A helical surface rich in carboxylates and amides poses a hard chemical problem. Water already satisfies these groups, so a binder that covers them must replace the lost hydrogen bonds while fitting closely against the helices. The target here was a YozE SAM-like domain-containing protein from Vagococcus, possibly one domain of it, and the binder was a 122-residue nanobody. All structures and binding outcomes were computed, not measured.

Target sequence: MRNKSFHQFVQTKRNPKATDALATLAEEICQDSQFPRFSTEYNEISRYLEDSVNYVQSMDHFDVLWQQYEENT

Starting nanobody: QVQLQESGGGLVQAGGSLRLSCAASGSSIRRSVMGWYRQAPGKEREFVATIGTVRYERYADSVKGRFTISRDNAKNTVYLQMNSLKPEDTAVYYCAVFTLKSRTTFELEYYWGQGTQVTVSS

Predicted structure:
Amino acid sequence: MRNKSFHQFVQTKRNPKATDALATLAEEICQDSQFPRFSTEYNEISRYLEDSVNYVQSMDHFDVLWQQYEENT
Amino acid sequence: QVQLQESGGGLVQAGGSLRLSCAASGSSIRRSVMGWYRQAPGKEREFVATIGTVRYERYADSVKGRFTISRDNAKNTVYLQMNSLKPEDTAVYYCAVFTLKSRTTFELEYYWGQGTQVTVSS
Repeated sequence: MRNKSFHQFVQTKRNPKATDALATLAEEICQDSQFPRFSTEYNEISRYLEDSVNYVQSMDHFDVLWQQYEENT
Repeated sequence: QVQLQESGGGLVQAGGSLRLSCAASGSSIRRSVMGWYRQAPGKEREFVATIGTVRYERYADSVKGRFTISRDNAKNTVYLQMNSLKPEDTAVYYCAVFTLKSRTTFELEYYWGQGTQVTVSS
């Protein structure tokens, strides 16, 4: 079981000076008040991002961010 | 640098199956997100599937239930098993690996194969 949720992990990666698509996704996730804040489950978060929000430019960015989450837990 | 080479494309009748392979060389893909994309004539390249390093896979809605992505890290190879093929699946299929450019930025780098043609006849 992971010690951090994905949302908690993403908060540690915030960089408001960065303008790339991955940094933009991270910031949007942190600002999304409806995000599943306690989830550690790829499929739950993946479905939420695909179905419930409009700020994801490409799910490829999410897949890379998720890979980093896995490597840090 | 990683280099990718696709194989397994060809002509197949509707309802048939093909298995595409993507052999990587120059670097291990063990810790990389891998994907398959396709491009039909006159259309933009579109997402088909990705596979992570642990247990997650993601599919385009148009292929869910019919296509399966898998990896064999010992062979440094990614596969796309395509079942119940339809004429709409006709395209050049590209394998891709993408990762961060550096440890200090969140920019992605994509490495693409040259593509393999899949043609599904009715």

Numbering runs sequentially along each chain, without an antibody scheme. Every replacement was made in the nanobody's incumbent, the best design up to that step. The starting design could not be placed reliably on the target, so its contacts were unknown.

## Step 1: position 108

Leucine 108 to tyrosine enlarged a CDR3 side chain. Against the incumbent, the variant was predicted to bind more weakly. It too lacked a dependable pose, leaving no structural explanation.

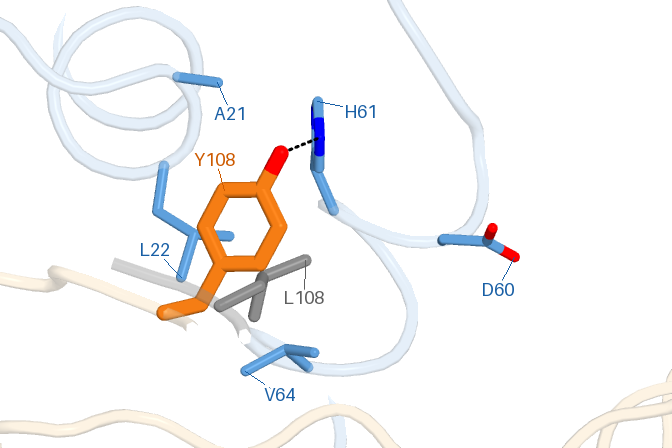
Leucine 108 to tyrosine near target Leu22, Asp60, His61 and Val64, with the old side chain gray, the new one orange and target residues blue. These views use one predicted model apiece and draw its polar contacts as dashes; some don't hold up in repeat predictions, and the text doesn't count them.

## Step 2: positions 56 and 58

Tyrosine 56 to aspartate and arginine 58 to tyrosine made CDR2 more negative. With both, predicted affinity fell. An acidic target might disfavor that shift, but the placement remained uncertain.

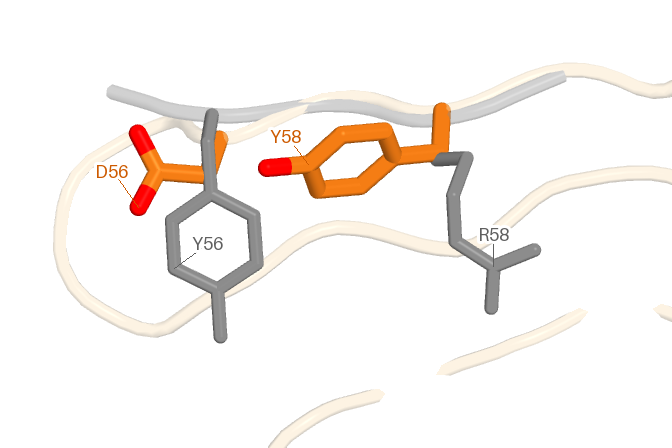
Tyrosine 56 to aspartate and arginine 58 to tyrosine, the old binder laid onto the new pose, with no target residue close enough to draw.

## Step 3: positions 56 and 98

Tyrosine 56 to serine and phenylalanine 98 to arginine removed rings from CDR2 and CDR3. The effect on computed binding was a reduction, again without a trustworthy pose.

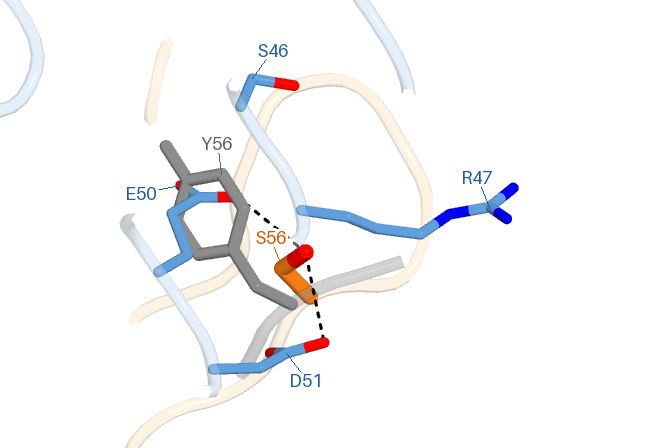
Tyrosine 56 to serine near target Ser46, Arg47, Glu50 and Asp51, the old binder laid onto the new pose.

## Step 4: position 50

Threonine 50 to tyrosine added bulk at the start of CDR2. The variant was predicted to bind more weakly than the incumbent, and no reliable contacts showed why.

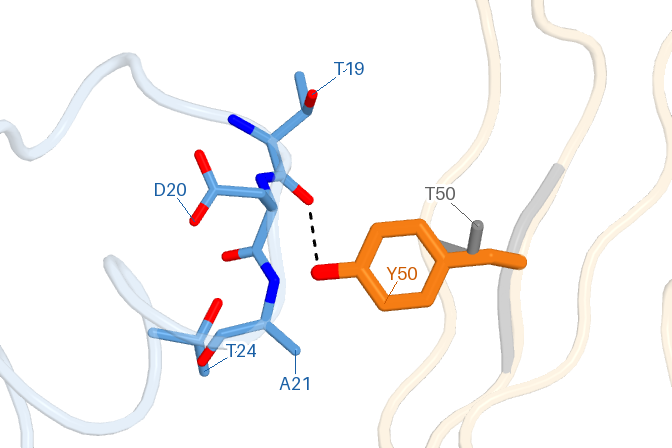
Threonine 50 to tyrosine near target Thr19, Asp20, Ala21 and Thr24, the old binder laid onto the new pose.

## Step 5: position 98

Phenylalanine 98 to arginine was next made alone. Predicted affinity fell, and the pose stayed unresolved. Positive charge at this position was apparently no help, even against an acidic target.

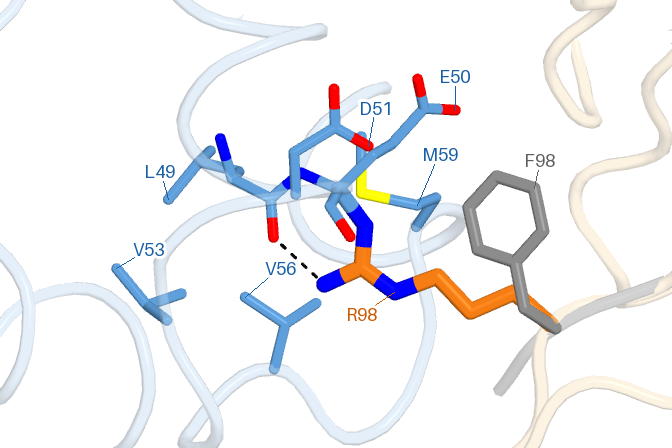
Phenylalanine 98 to arginine near target Glu50, Asp51 and Met59, the old binder laid onto the new pose.

## Step 6: positions 53 and 54

Threonine 53 to serine and valine 54 to arginine replaced adjacent branched residues in CDR2. The effect on predicted binding was an improvement, and this variant became the incumbent.

A confident pose now appeared. Ser53 hydrogen-bonded to the target's Gln67 through both backbone and side chain, while Arg54 lay against the target's Glu70 and formed a salt bridge. These complementary polar pairs plausibly anchored the loop, though neither replacement could be credited alone.

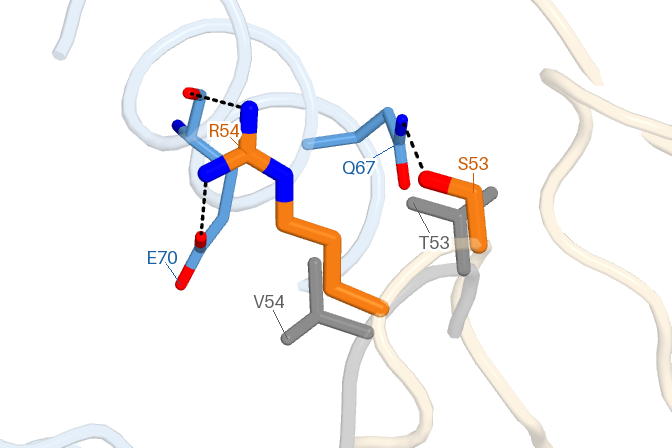
Threonine 53 to serine and valine 54 to arginine beside target Gln67 and Glu70.

## Step 7: positions 53 and 58

Serine 53 to threonine came with arginine 58 to tyrosine. Ser53 had bonded to target Gln67. Arg58 had rested on target Tyr42 and Met59, hydrogen-bonded to the Met59 backbone, and formed salt bridges with Asp60 and Asp63.

The variant was predicted to bind far more weakly, and its pose became uncertain. Tyrosine could not balance those carboxylates, a likely cost, although threonine's extra methyl may also have mattered.

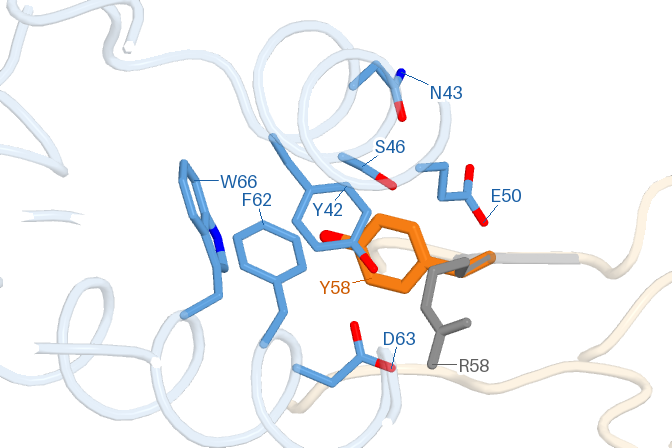
Arginine 58 to tyrosine near target Tyr42, Asp63 and Trp66, the variant laid onto the earlier pose.

## Step 8: positions 53 and 98

Serine 53 to glutamate changed the partner of target Gln67, and phenylalanine 98 to glycine removed a ring lying on target Asp60 and Val64. Predicted affinity fell sharply, and no reliable pose remained. Added negative charge, a cavity at position 98, or both could have been responsible.

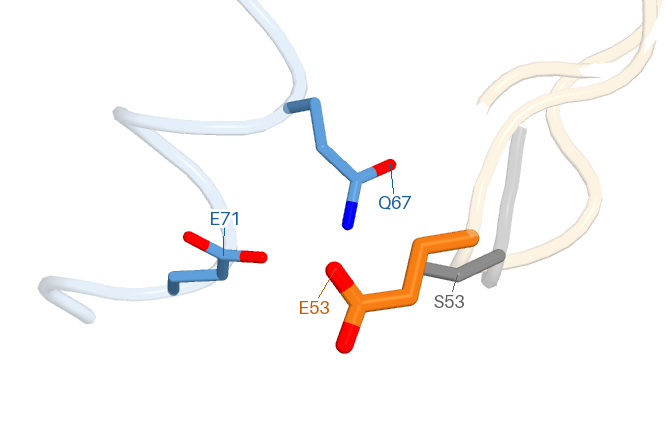
Serine 53 to glutamate near target Gln67 and Glu71, the variant laid onto the earlier pose.

## Step 9: positions 56 and 106

Tyrosine 56 to histidine accompanied phenylalanine 106 to glycine. Tyr56 had touched target Tyr42, Asp63, Trp66 and Glu70 and bonded to the Asp63 backbone. Phe106, in CDR3, had covered target Leu22 and Ala23.

The effect on computed binding was an improvement, and both were carried forward. His56 kept the Tyr42 contact and hydrogen-bonded to Glu70, while the Gly106 backbone bonded to target Asp20. Ser53 lost its backbone bond to target Gln67. Glycine perhaps let CDR3 approach more closely, but histidine may equally have supplied the gain.

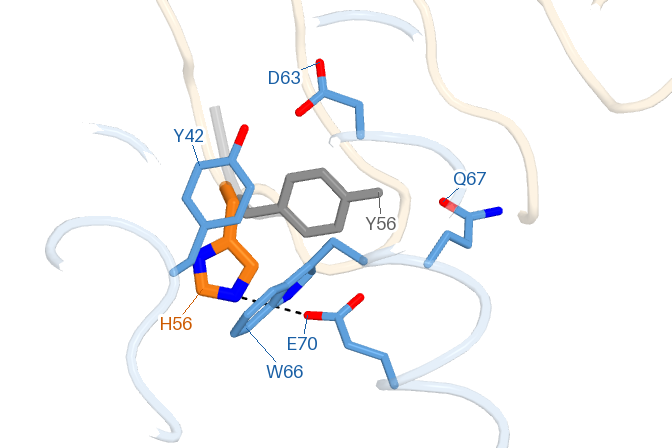
Tyrosine 56 to histidine among target Tyr42, Asp63, Trp66 and Glu70.

## Step 10: position 33

Valine 33 to aspartate altered a CDR1 residue resting against target Gln67. The variant was predicted to bind far more weakly than the incumbent and had no dependable pose. A carboxylate here probably sacrificed nonpolar contact and brought like charge toward the target's Asp63.

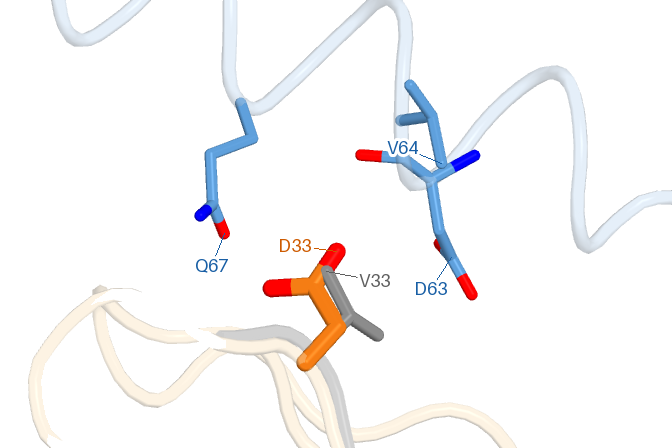
Valine 33 to aspartate near target Asp63, Val64 and Gln67, the variant laid onto the earlier pose.

## Step 11: position 54

Arginine 54 to lysine changed a residue that now lay along target Glu70 and bonded to its backbone. Predicted affinity held about steady, and arginine was retained. Lysine kept the packing without the hydrogen bond, suggesting that a long, positive side chain sufficed.

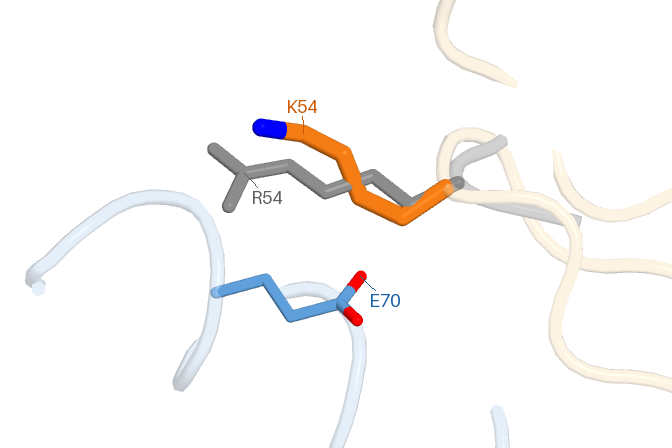
Arginine 54 to lysine beside target Glu70.

## Step 12: positions 59 and 106

Tyrosine 59 to histidine changed a residue that only grazed target Glu50, and glycine 106 to histidine changed one whose backbone bonded to target Asp20. The effect on predicted binding was a reduction.

His59 made no lasting contact. His106 leaned on target Leu22 but lost the Asp20 bond, while Arg58 gained packing with target Tyr42 and Asp63. The lost backbone bond was a plausible cause, though not an isolated one.

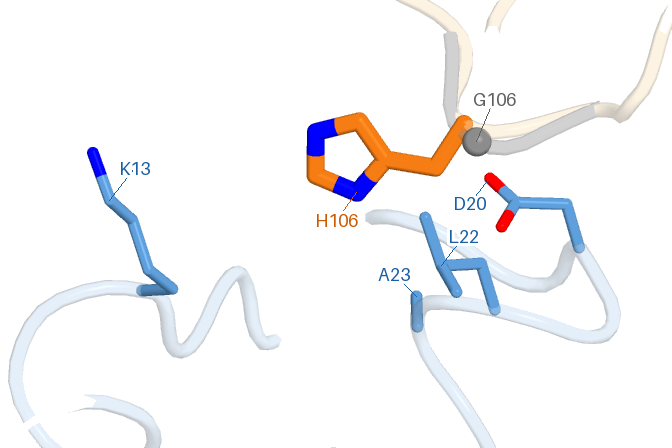
Glycine 106 to histidine near target Lys13, Asp20, Leu22 and Ala23.

## Step 13: positions 52 and 58

Glycine 52 to asparagine came with arginine 58 to valine. Gly52 had no stable contact, whereas Arg58 engaged target Met59, Asp60 and Asp63. The variant was predicted to bind far more weakly and could not be placed reliably. As in step 7, losing the salt bridges was a likely reason, although asparagine might also have distorted CDR2.

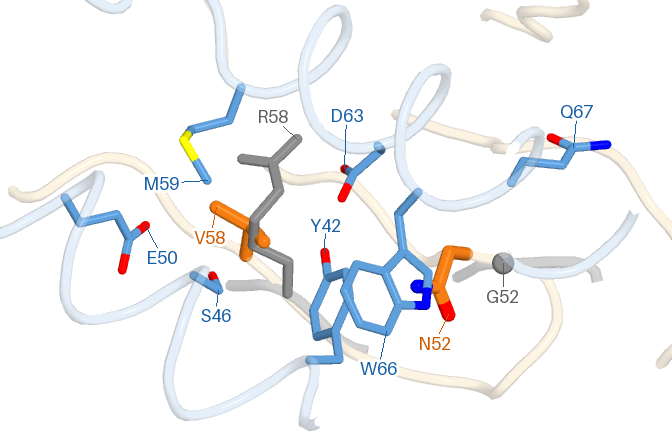
Arginine 58 to valine and glycine 52 to asparagine near target Tyr42, Met59, Asp63 and Gln67.

## Step 14: position 110

Tyrosine 110 to phenylalanine removed a CDR3 hydroxyl that hydrogen-bonded to target Asp60. Predicted affinity fell. The ring now only brushed Asp60, and the binder's Leu100 lost contact with target Val64. The hydroxyl probably both satisfied the carboxylate and steadied the loop.

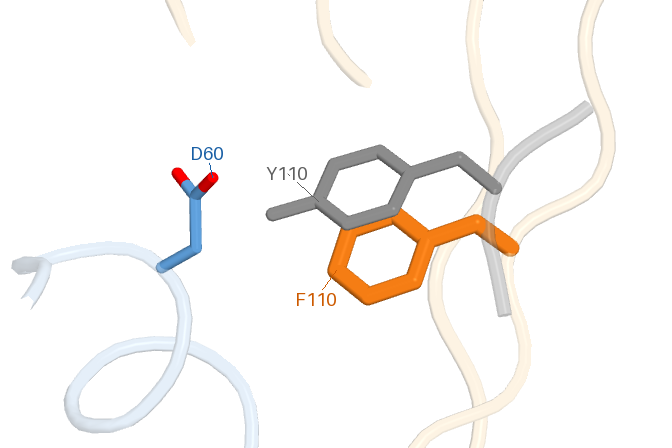
Tyrosine 110 to phenylalanine beside target Asp60.

## Step 15: positions 33 and 100

Valine 33 to phenylalanine and leucine 100 to phenylalanine enlarged residues touching target Gln67 and Val64, respectively. The effect on computed binding was a large reduction, with no confident placement. One or both rings were probably too bulky to sit against the helix.

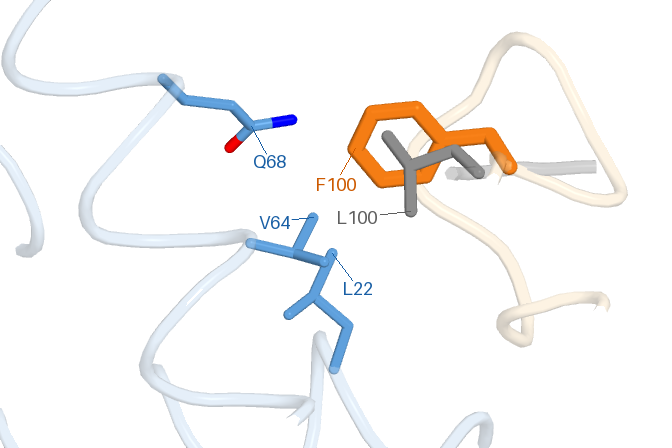
Leucine 100 to phenylalanine near target Leu22, Val64 and Gln68.

## Step 16: positions 54 and 108

Arginine 54 to tyrosine changed a partner of target Glu70, and leucine 108 to phenylalanine changed a residue nestled against target Asp60, His61 and Val64. The variant was predicted to bind more weakly than the incumbent.

Tyr54 spread over target Gln67, Glu70 and Glu71, and Phe108 exchanged Asp60 for target Leu22. Ser53 regained its backbone bond and His56 reached target Trp66, but Leu100 lost Val64 and Gly106 lost its bond to Asp20. The new packing apparently failed to offset a lost charge, a disturbed CDR3, or both.

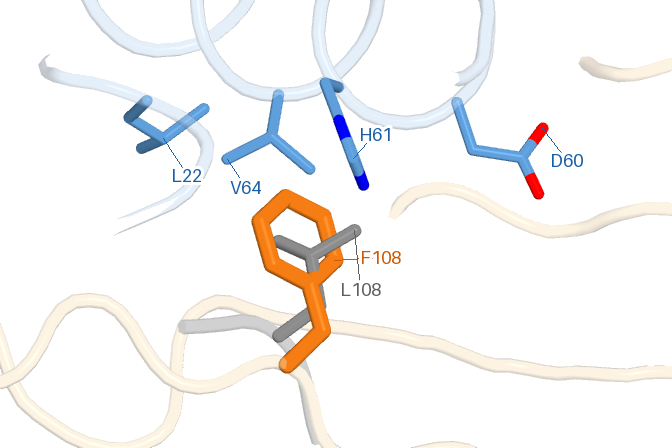
Leucine 108 to phenylalanine among target Leu22, Asp60, His61 and Val64.

## Step 17: position 108

Leucine 108 to tyrosine was revisited, now with the leucine modelled against target Asp60, His61 and Val64. Predicted affinity fell sharply.

Tyr108 touched target Leu22 and His61 and hydrogen-bonded to the latter, and Tyr110 gained packing on target Asp60. However, the same Leu100 and Gly106 contacts vanished as in step 16. A ring at position 108 therefore seemed to displace neighboring parts of CDR3, costing more than a new hydrogen bond returned.

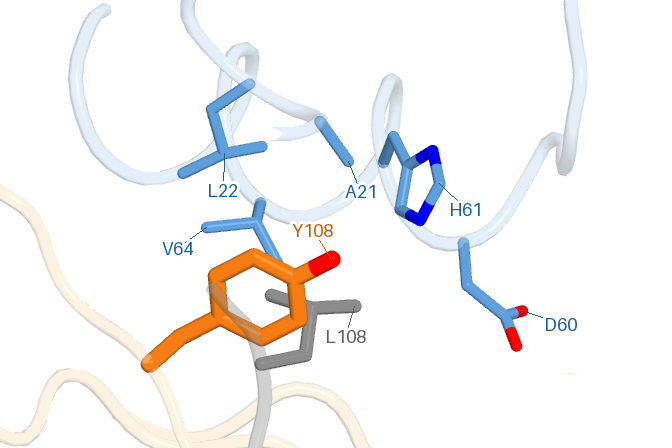
Leucine 108 to tyrosine among target Ala21, Leu22, Asp60, His61 and Val64.

## Step 18: position 98

Phenylalanine 98 to leucine trimmed the side chain covering target Asp60 and Val64. The effect on predicted binding was an improvement, giving a new incumbent.

Leucine kept both contacts. Ser53 recovered its backbone bond to target Gln67, Gly106 bonded backbone to backbone with target Leu22, and the binder's Glu107 settled against target Asp20. A smaller hydrophobic group probably let the loops seat better, preserving a nonpolar contact that neither arginine nor glycine would supply as well.

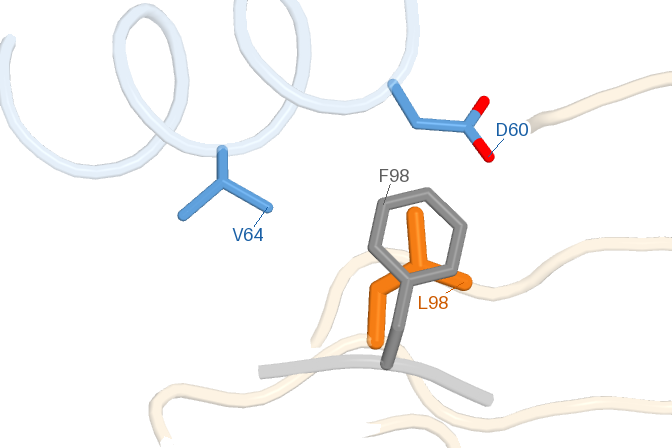
Phenylalanine 98 to leucine against target Asp60 and Val64.

## Step 19: position 57

Glutamate 57 to alanine changed a CDR2 residue that only skimmed target Tyr42 and Asn43. The variant was predicted to bind more tightly and was kept. Alanine's contacts were just as marginal, and His56 lost its bond to target Glu70, so contacts did not explain the gain. Less repulsion from the acidic target was one possibility.

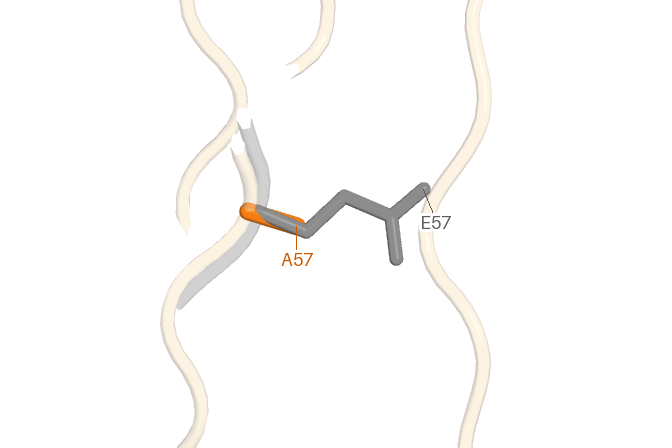
Glutamate 57 to alanine, with no target residue close enough to draw.

## The resulting design

The best design overall carried Ser53, Arg54, His56, Ala57, Leu98 and Gly106. It was predicted to bind far better than the start, with a confidently modelled interface.

Final nanobody: QVQLQESGGGLVQAGGSLRLSCAASGSSIRRSVMGWYRQAPGKEREFVATIGSRRHARYADSVKGRFTISRDNAKNTVYLQMNSLKPEDTAVYYCAVLTLKSRTTGELEYYWGQGTQVTVSS

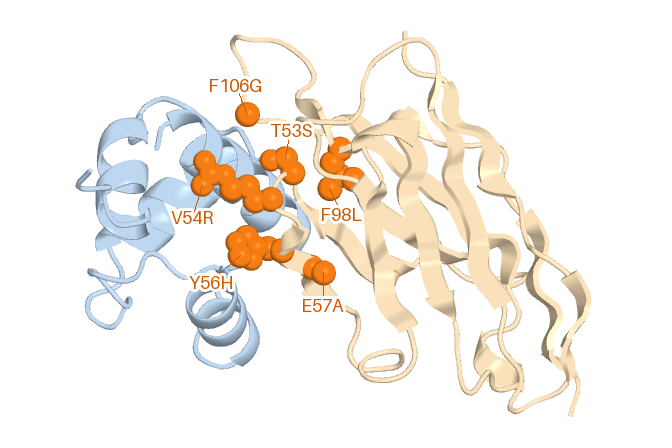
The whole final complex, target pale blue and binder pale orange, with side chains that differ from the start as orange spheres.

## What the predictions favored

The target's Asp60 and Asp63 called for positive charge and hydrogen-bond donors. The binder's Arg58 bridged both, Tyr37 and Tyr110 bonded to Asp60, and Thr50 bonded to Asp63. Farther along the helix, target Gln67 took bonds from the binder's small, polar Ser53 and the Arg31 backbone, while target Glu70 suited arginine or lysine at binder position 54. The binder's His56 rested on target Tyr42.

Nonpolar contacts favored modest aliphatic side chains: binder leucines 98, 100 and 108 around target Val64, and Val33 against target Asp63 and Gln67. Glycine at binder position 106 offered its backbone to target Asp20, Ala21 and Leu22.

The predictions argued against rings at binder positions 98 and 108, acids at 33 and 57, and removal of the Tyr110 hydroxyl. Losing Arg58 or enlarging positions 33 and 100 also looked costly, though these were tested only in paired replacements.